# Fitting a helical minibinder to an ArsR-type protein

The site on this HTH arsR-type domain-containing protein from Actinomycetes poses a problem of mixed chemistry. Leucines and phenylalanines lie alongside charged and polar groups, and a binder must cover the former without stripping the latter of water and leaving them unpartnered. All structures and binding effects here are computed; none comes from experiment.

Target sequence: MSGYAVHMASRTSTELVHPDVADLDFATVLAALGDPVRLAIVARLADADPAVGLACTTFALPVSKSTQSGHFRTLREAGIIRQRDEGTRRYNSLRRTDLDARFPGLLTLAIPQGRKVIENWCER

Starting minibinder, 63 residues: SASDQLEELIRFALELIDIFRKQIKENGGDEKIPSREAKALFKFIKLIFDQFKDNIDDKDDDD

Modelled complex:
Amino acid sequence: MSGYAVHMASRTSTELVHPDVADLDFATVLAALGDPVRLAIVARLADADPAVGLACTTFALPVSKSTQSGHFRTLREAGIIRQRDEGTRRYNSLRRTDLDARFPGLLTLAIPQGRKVIENWCER
Amino acid sequence: SASDQLEELIRFALELIDIFRKQIKENGGDEKIPSREAKALFKFIKLIFDQFKDNIDDKDDDD
């Protein structure tokens, strides 16, 4: 029965499951934004080219690599970011159009707060 | 200035509450605020308030 185990593993596709726009959940999105590291990630992505995104390795976050991976997973599963794998690199982009359509004004409020987090890190 | 930062905090809270109210109306009409959404809203506001409080305290450290 290795075929069923392999299909259940769905290694690549399961790890990058993104919620459909219609399934975005307001409480989940708010909770995902309620963390200074995740706000900083969102603010960095807001300044990037959404067609290109930013590779996970380009973020200089003041947390361990395992904690960083958890933050990206939380943002992806909430539907705030879209991830794609290219070779050995994972790129992240902000789902701004989707979030603006479902929760108008939310990202506009969140992004400046993330910039303040980044500024505080640089000042320390 | 501290008064400008306080005004920003108040404006942020009012706009966030407005977004929240529109979402609750869309999800359940005139129902009471669900616990999940209330917890998430509180955590977001607390995060921003903590940043405001740190900015007040940290400015004295630079002197």

Two binder helices face the site. Each candidate carries one or more swaps made on the working design, the best one so far. Residues belong to the binder unless identified as the target's.

## 1. Position 12

Phe12, on helix 1, rests against target Leu109 and Gln113. Once p.Phe12Ile is made, the predicted interaction is preserved at about the starting level. Isoleucine retains only the Leu109 contact, which suggests that the ring is dispensable, but the swap is not adopted.

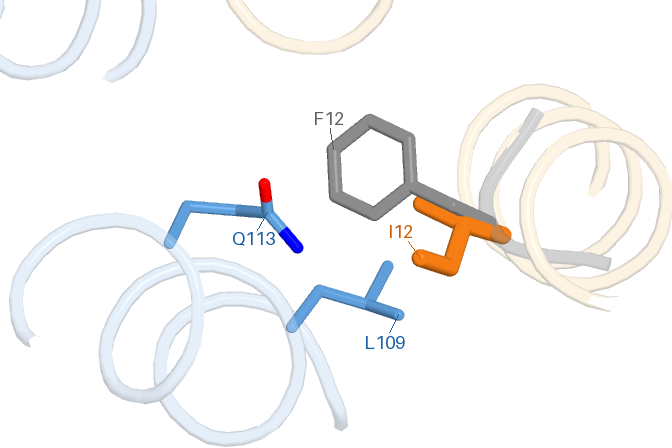
The p.Phe12Ile swap beside target Leu109 and Gln113, with the old side chain gray, the new one orange and target residues blue. Here and below, any dashes link polar atoms that lie close in one sampled model; a bond that most other predictions lack is treated as absent in the text.

## 2. Positions 20 and 23

On helix 1, Phe20 and Gln23 both touch target Phe26; Gln23 also meets target Phe103 and hydrogen-bonds to the backbone of target Arg102. Incorporating p.Phe20Asp and p.Gln23Glu is predicted to reduce affinity sharply. No reliable pose emerges, plausibly because two carboxylates are costly to bury against aromatic rings.

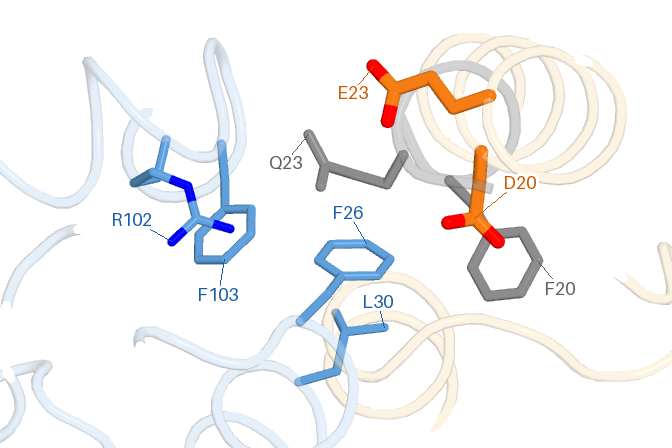
Swaps p.Phe20Asp and p.Gln23Glu, overlaid on the earlier pose near target Phe26, Arg102 and Phe103.

## 3. Positions 16 and 23

Leu16, on helix 1, lies against target Leu109, and Gln23 against target Phe26, Arg102 and Phe103. For the variant with p.Leu16His and p.Gln23Met, we would expect weaker binding. Its placement is uncertain; added polarity at 16 or a lost hydrogen bond at 23 could be responsible.

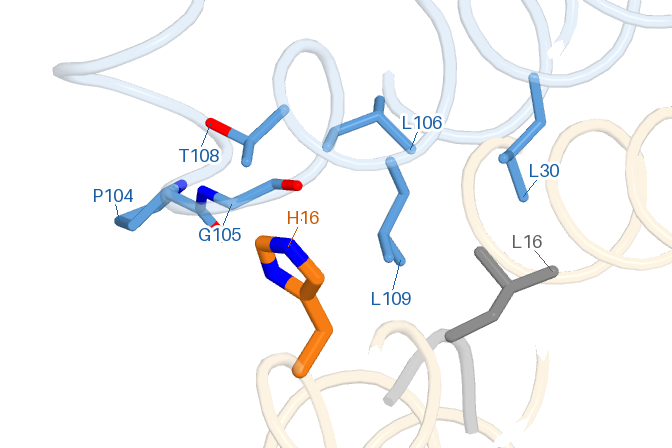
The p.Leu16His swap, overlaid on the earlier pose near target Leu30, Leu106 and Leu109.

## 4. Positions 12 and 15

Phe12 and its helix neighbor Glu15 share target Leu109, with Phe12 also reaching target Gln113. Once p.Phe12Asn and p.Glu15Tyr are made, the modelled interaction is undermined. The new contacts cannot be assigned reliably, although polar asparagine may cover leucine less well than phenylalanine or isoleucine does.

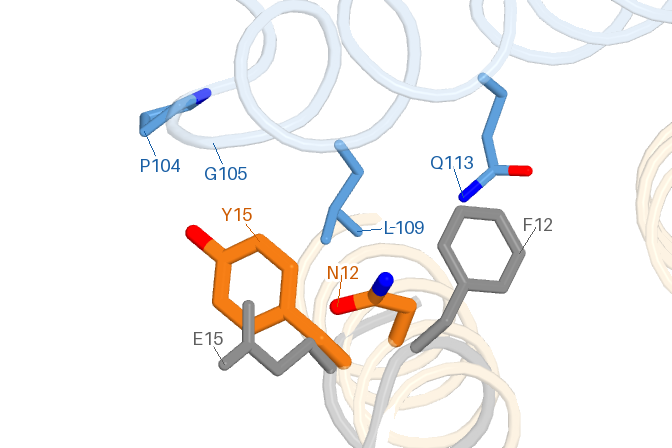
Swaps p.Phe12Asn and p.Glu15Tyr, overlaid on the earlier pose near target Leu109 and Gln113.

## 5. Position 20

Phe20 sits against target Phe26. Incorporating p.Phe20Tyr is predicted to boost affinity, and this candidate becomes the working design. Tyrosine adds a hydroxyl but keeps the same partner, so the contacts do not explain the gain.

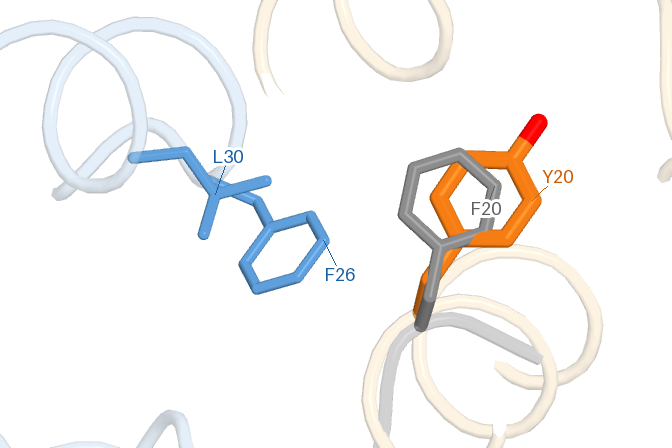
The p.Phe20Tyr swap beside target Phe26 and Leu30.

## 6. Positions 36 and 40

On helix 2, Arg36 forms a salt bridge with target Asp25, hydrogen-bonds to target Thr28 and touches target Ala27. Ala40 nestles against target Ala27, Leu30 and Ala31. With p.Arg36Met and p.Ala40Tyr, we would expect binding weaker than the working design's.

Methionine only grazes target Ala27, tyrosine keeps alanine's partners, and Phe44 loses target Leu30. The missing polar bonds, crowding by tyrosine, or both may account for the decline.

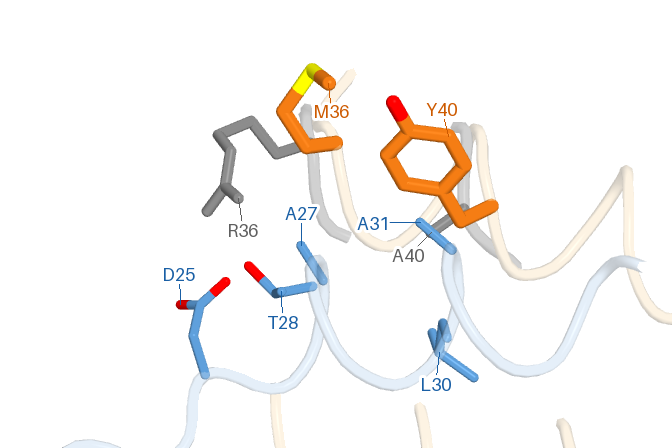
Swaps p.Arg36Met and p.Ala40Tyr near target Asp25, Ala27, Thr28 and Leu30.

## 7. Positions 23 and 37

Gln23 contacts target Phe26 and Phe103, while Glu37, on helix 2, touches target Phe26 and Ala27 near the like-charged target Asp25. Once p.Gln23Leu and p.Glu37Gln are made, the computed interaction weakens.

Leu23 retains both aromatic partners and Leu41 gains target Leu30, but Gln37 merely brushes its neighbors. Any relief of repulsion seems outweighed, perhaps by looser packing at 37 or loss of the amide at 23.

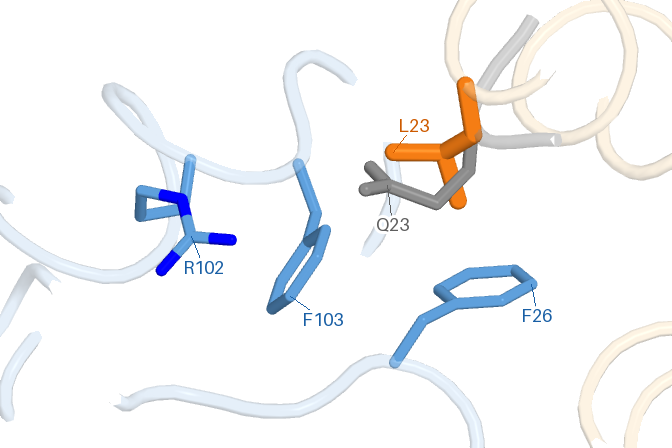
The p.Gln23Leu swap beside target Phe26, Arg102 and Phe103.

## 8. Positions 40 and 44

Ala40 faces target Ala27, Leu30 and Ala31; a turn along, Phe44 covers target Leu30, Leu33, Gly34 and Leu39. Incorporating p.Ala40Lys and p.Phe44Val is expected to reduce affinity greatly. No dependable pose results. Lysine may force charge into a tight nonpolar space, while valine probably cannot fill the ring's place.

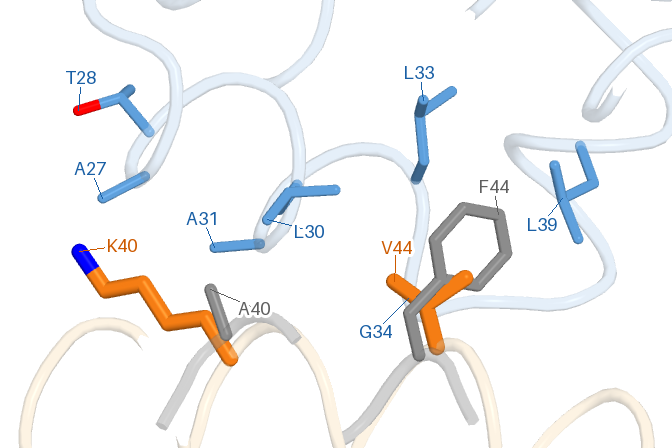
Swaps p.Ala40Lys and p.Phe44Val near target Ala27, Leu30, Leu33 and Leu39.

## 9. Positions 16 and 44

Leu16 meets target Leu109, and Phe44 spans target Leu30, Leu33, Gly34 and Leu39. For the variant with p.Leu16Glu and p.Phe44Ala, we would expect far weaker binding. The binder cannot be placed with confidence, possibly because both helices lose hydrophobic surface at once.

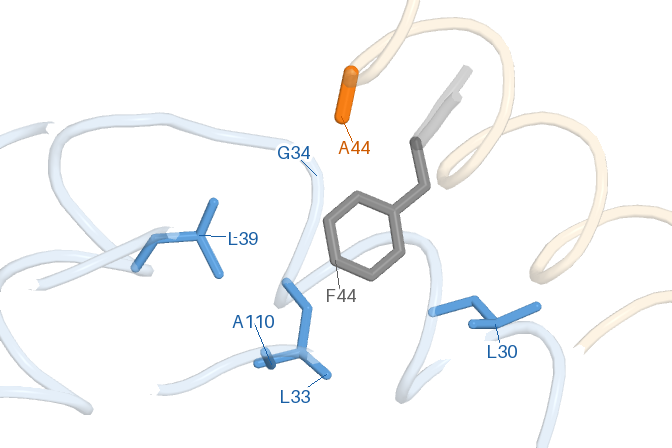
The p.Phe44Ala swap, overlaid on the earlier pose near target Leu30, Leu33 and Leu39.

## 10. Positions 41 and 47

On helix 2, Leu41 scarcely reaches target Leu30, while Leu47 lies over target Gly34, Asp35 and Pro36. Once p.Leu41Val and p.Leu47Phe are made, the predicted interaction is strengthened, and both swaps are carried forward.

Val41 engages target Phe26, and Phe47 adds target Leu39 to leucine's partners. Asn55 gains a hydrogen bond to target Asn120, whereas Glu37 loses target Ala27 and Phe44 loses target Leu39. The larger ring may fill its patch better, although neither swap is tested alone.

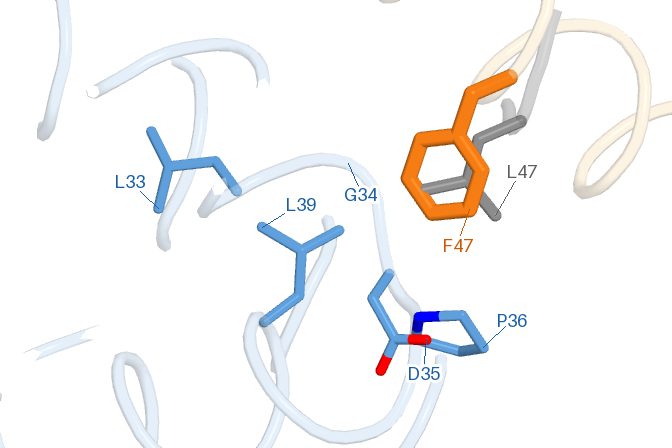
The p.Leu47Phe swap beside target Gly34, Asp35, Pro36 and Leu39.

## 11. Positions 15 and 47

Glu15 touches target Leu109, and Phe47 covers target Gly34, Asp35, Pro36 and Leu39. Incorporating p.Glu15Tyr and p.Phe47Leu is predicted to lower affinity markedly, leaving no trustworthy pose. Earlier designs accommodate Leu47, so suspicion also falls on Tyr15, shared with candidate 4, but the effects cannot be separated.

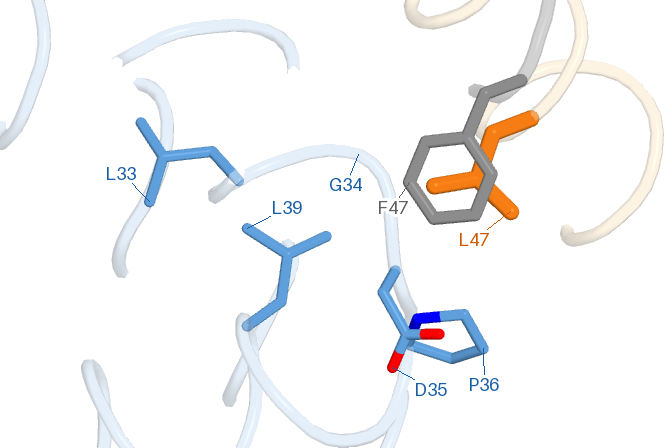
The p.Phe47Leu swap beside target Gly34, Asp35, Pro36 and Leu39.

## 12. Positions 20 and 37

Tyr20 and Glu37 both contact target Phe26, with Glu37 close to target Asp25. With p.Tyr20Lys and p.Glu37Thr, binding is expected to be weaker than the working design's.

Both replacements still reach target Phe26, but Gln23 and Val41 lose it. Ile19 gains target Phe103, while Glu8 loses its salt bridge to target Lys116. Lysine's charge may unsettle the largely nonpolar cluster, though threonine could contribute.

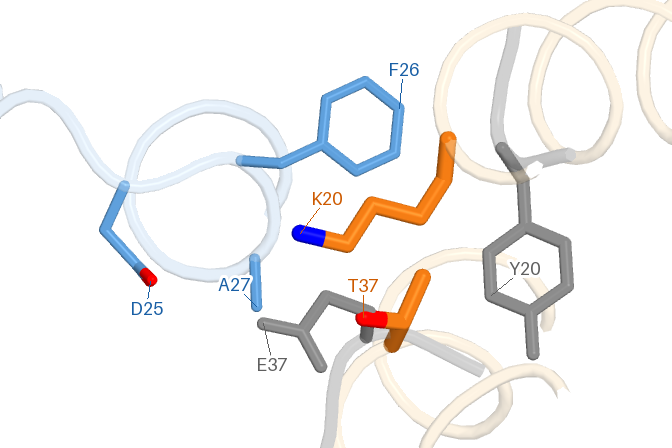
Swaps p.Tyr20Lys and p.Glu37Thr near target Asp25, Phe26 and Ala27.

## 13. Positions 31 and 34

Glu31 and Pro34, early in helix 2, make no persistent target contact. Once p.Glu31Lys and p.Pro34Ala are made, the modelled interaction is strengthened, and both join the working design. Neither replacement steadily touches the target, so contacts offer no explanation. Alanine may stabilize the helix by restoring a backbone NH, or lysine may improve the charge balance.

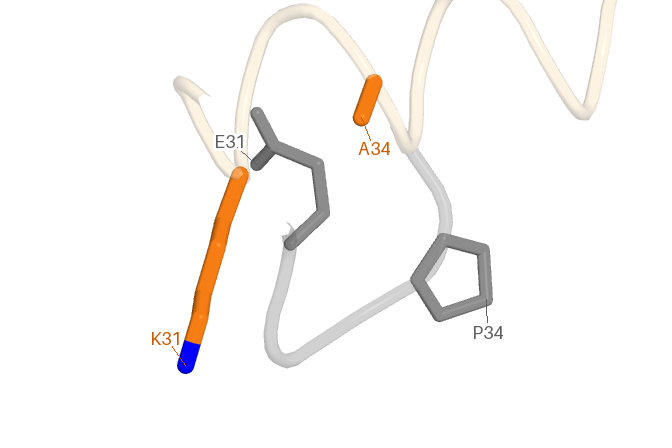
Swaps p.Glu31Lys and p.Pro34Ala, with no target residue close enough to draw.

## 14. Positions 15 and 55

Glu15 leans on target Leu109, and Asn55, late in helix 2, now only skims target Asn120. Incorporating p.Glu15Lys and p.Asn55Glu is predicted to leave affinity about unchanged, and neither is kept. Glu55 lightly touches target Lys116 and Asn120. Lys15 retains target Leu109, suggesting that its flexible carbon chain matters more than the sign of its charge.

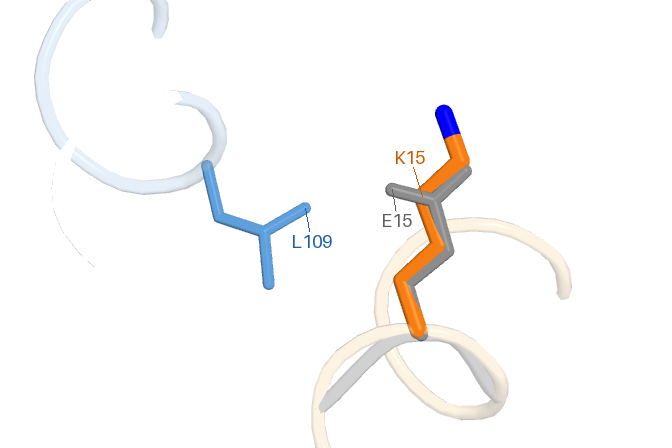
The p.Glu15Lys swap beside target Leu109.

## 15. Position 55

Asn55 has only its glancing contact with target Asn120. For p.Asn55Glu alone, we would expect binding on par with the working design's, so asparagine stays. Glutamate's contact is similarly marginal, consistent with a peripheral position.

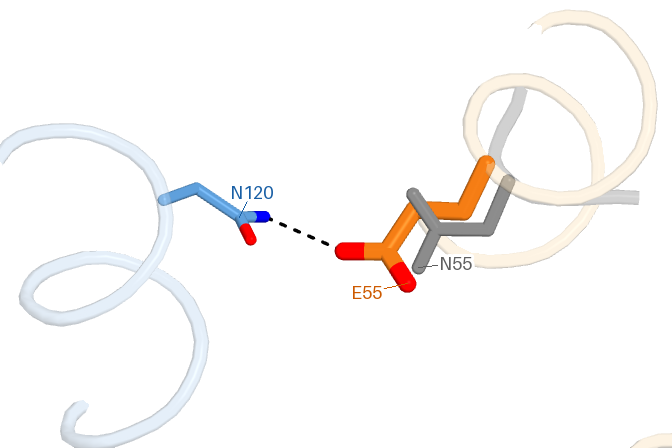
The p.Asn55Glu swap beside target Asn120.

## 16. Positions 35 and 37

Ser35, on helix 2, has no stable target partner, while Glu37 touches target Phe26 near target Asp25. Once p.Ser35Ala and p.Glu37Asp are made, the predicted interaction is essentially preserved; neither is adopted. Ala35 remains unengaged, and the shorter Asp37 keeps target Phe26 without the close like-charge approach, which therefore seems to cost little.

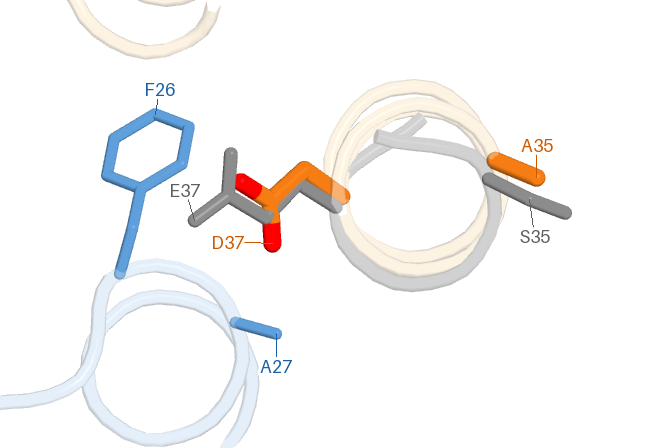
Swaps p.Ser35Ala and p.Glu37Asp, with target Phe26 and Ala27.

## 17. Positions 37 and 40

Glu37 adjoins target Asp25 and Phe26, and Ala40 meets target Ala27 and Leu30. Incorporating p.Glu37Asp and p.Ala40Ser is not expected to alter affinity appreciably, and the working design stands. Both packing arrangements persist, probably helped by serine being nearly as small as alanine.

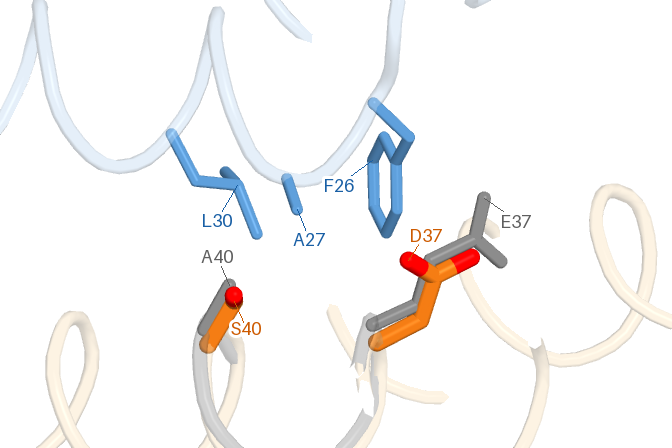
Swaps p.Glu37Asp and p.Ala40Ser near target Phe26, Ala27 and Leu30.

## 18. Position 2

Ala2, at the start of helix 1, has no lasting target contact. For the p.Ala2Val variant, we would expect comparable binding, and alanine is retained. Valine also finds no steady partner, which likely explains the neutral result.

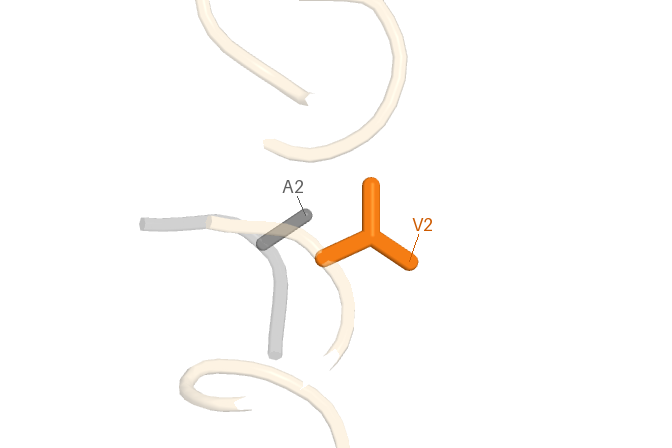
The p.Ala2Val swap, with no target residue close enough to draw.

## 19. Position 20

Tyr20 rests on target Phe26. Once p.Tyr20Leu is made, the computed interaction holds at about the working design's level, and tyrosine stays. Leucine keeps the contact, and Glu37 no longer lies close to target Asp25. In this background, nonpolar bulk apparently suffices without a ring or hydroxyl.

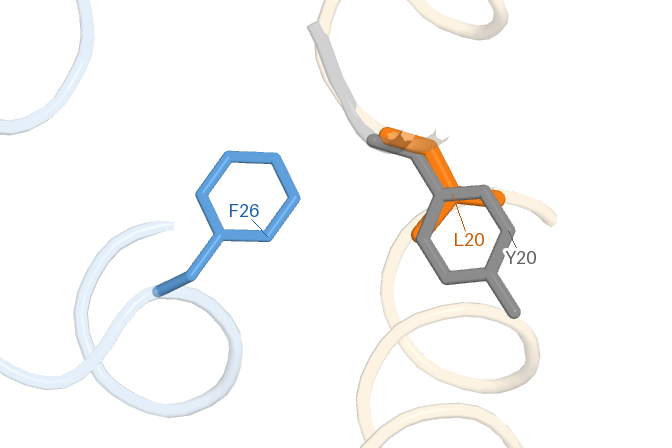
The p.Tyr20Leu swap beside target Phe26.

## The final design and what the target favors

The best design overall is candidate 13, which carries p.Phe20Tyr, p.Glu31Lys, p.Pro34Ala, p.Leu41Val and p.Leu47Phe. It is predicted to bind far better than the starting design, with a confidently modelled interface.

Final sequence: SASDQLEELIRFALELIDIYRKQIKENGGDKKIASREAKAVFKFIKFIFDQFKDNIDDKDDDD

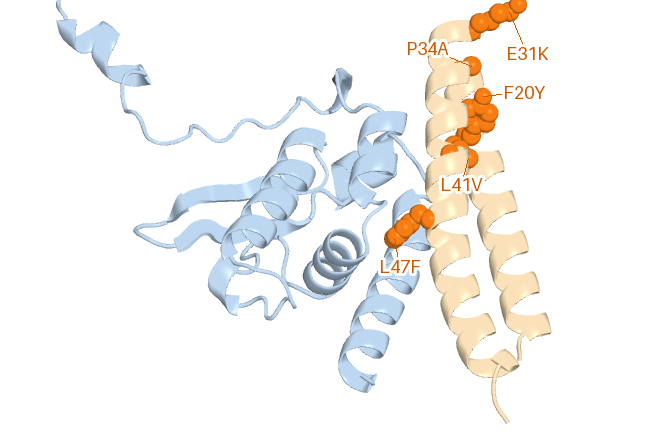
The final complex, with the target pale blue, the binder pale orange and side chains that differ from the start as orange spheres.

The predictions favor a broad nonpolar face across both helices. On helix 1, Phe12, Glu15 and Leu16 cover target Leu109, with isoleucine tolerated at 12 and lysine at 15. Ile19, Tyr20 and Gln23 gather around target Phe26, joined by Glu37 and Val41 from helix 2. Position 20 suits tyrosine or leucine, and glutamine at 23 supplies a hydrogen bond to the backbone of target Arg102.

Along helix 2, the models favor a small residue at 40 and phenylalanines at 44 and 47, over the target stretch from Ala27 to Leu39. Salt bridges from Glu8 to target Lys116 and from Arg36 to target Asp25 flank this face. Outside it, Lys31 and Ala34 are favored as a pair.

The predictions disfavor candidates with charge at 16 or 20, asparagine at 12, tyrosine at 15, bulk at 40, a small residue at 44, or replacement of Gln23 or Arg36. Each of these cautions comes from paired swaps, so the cost of any single change remains an inference.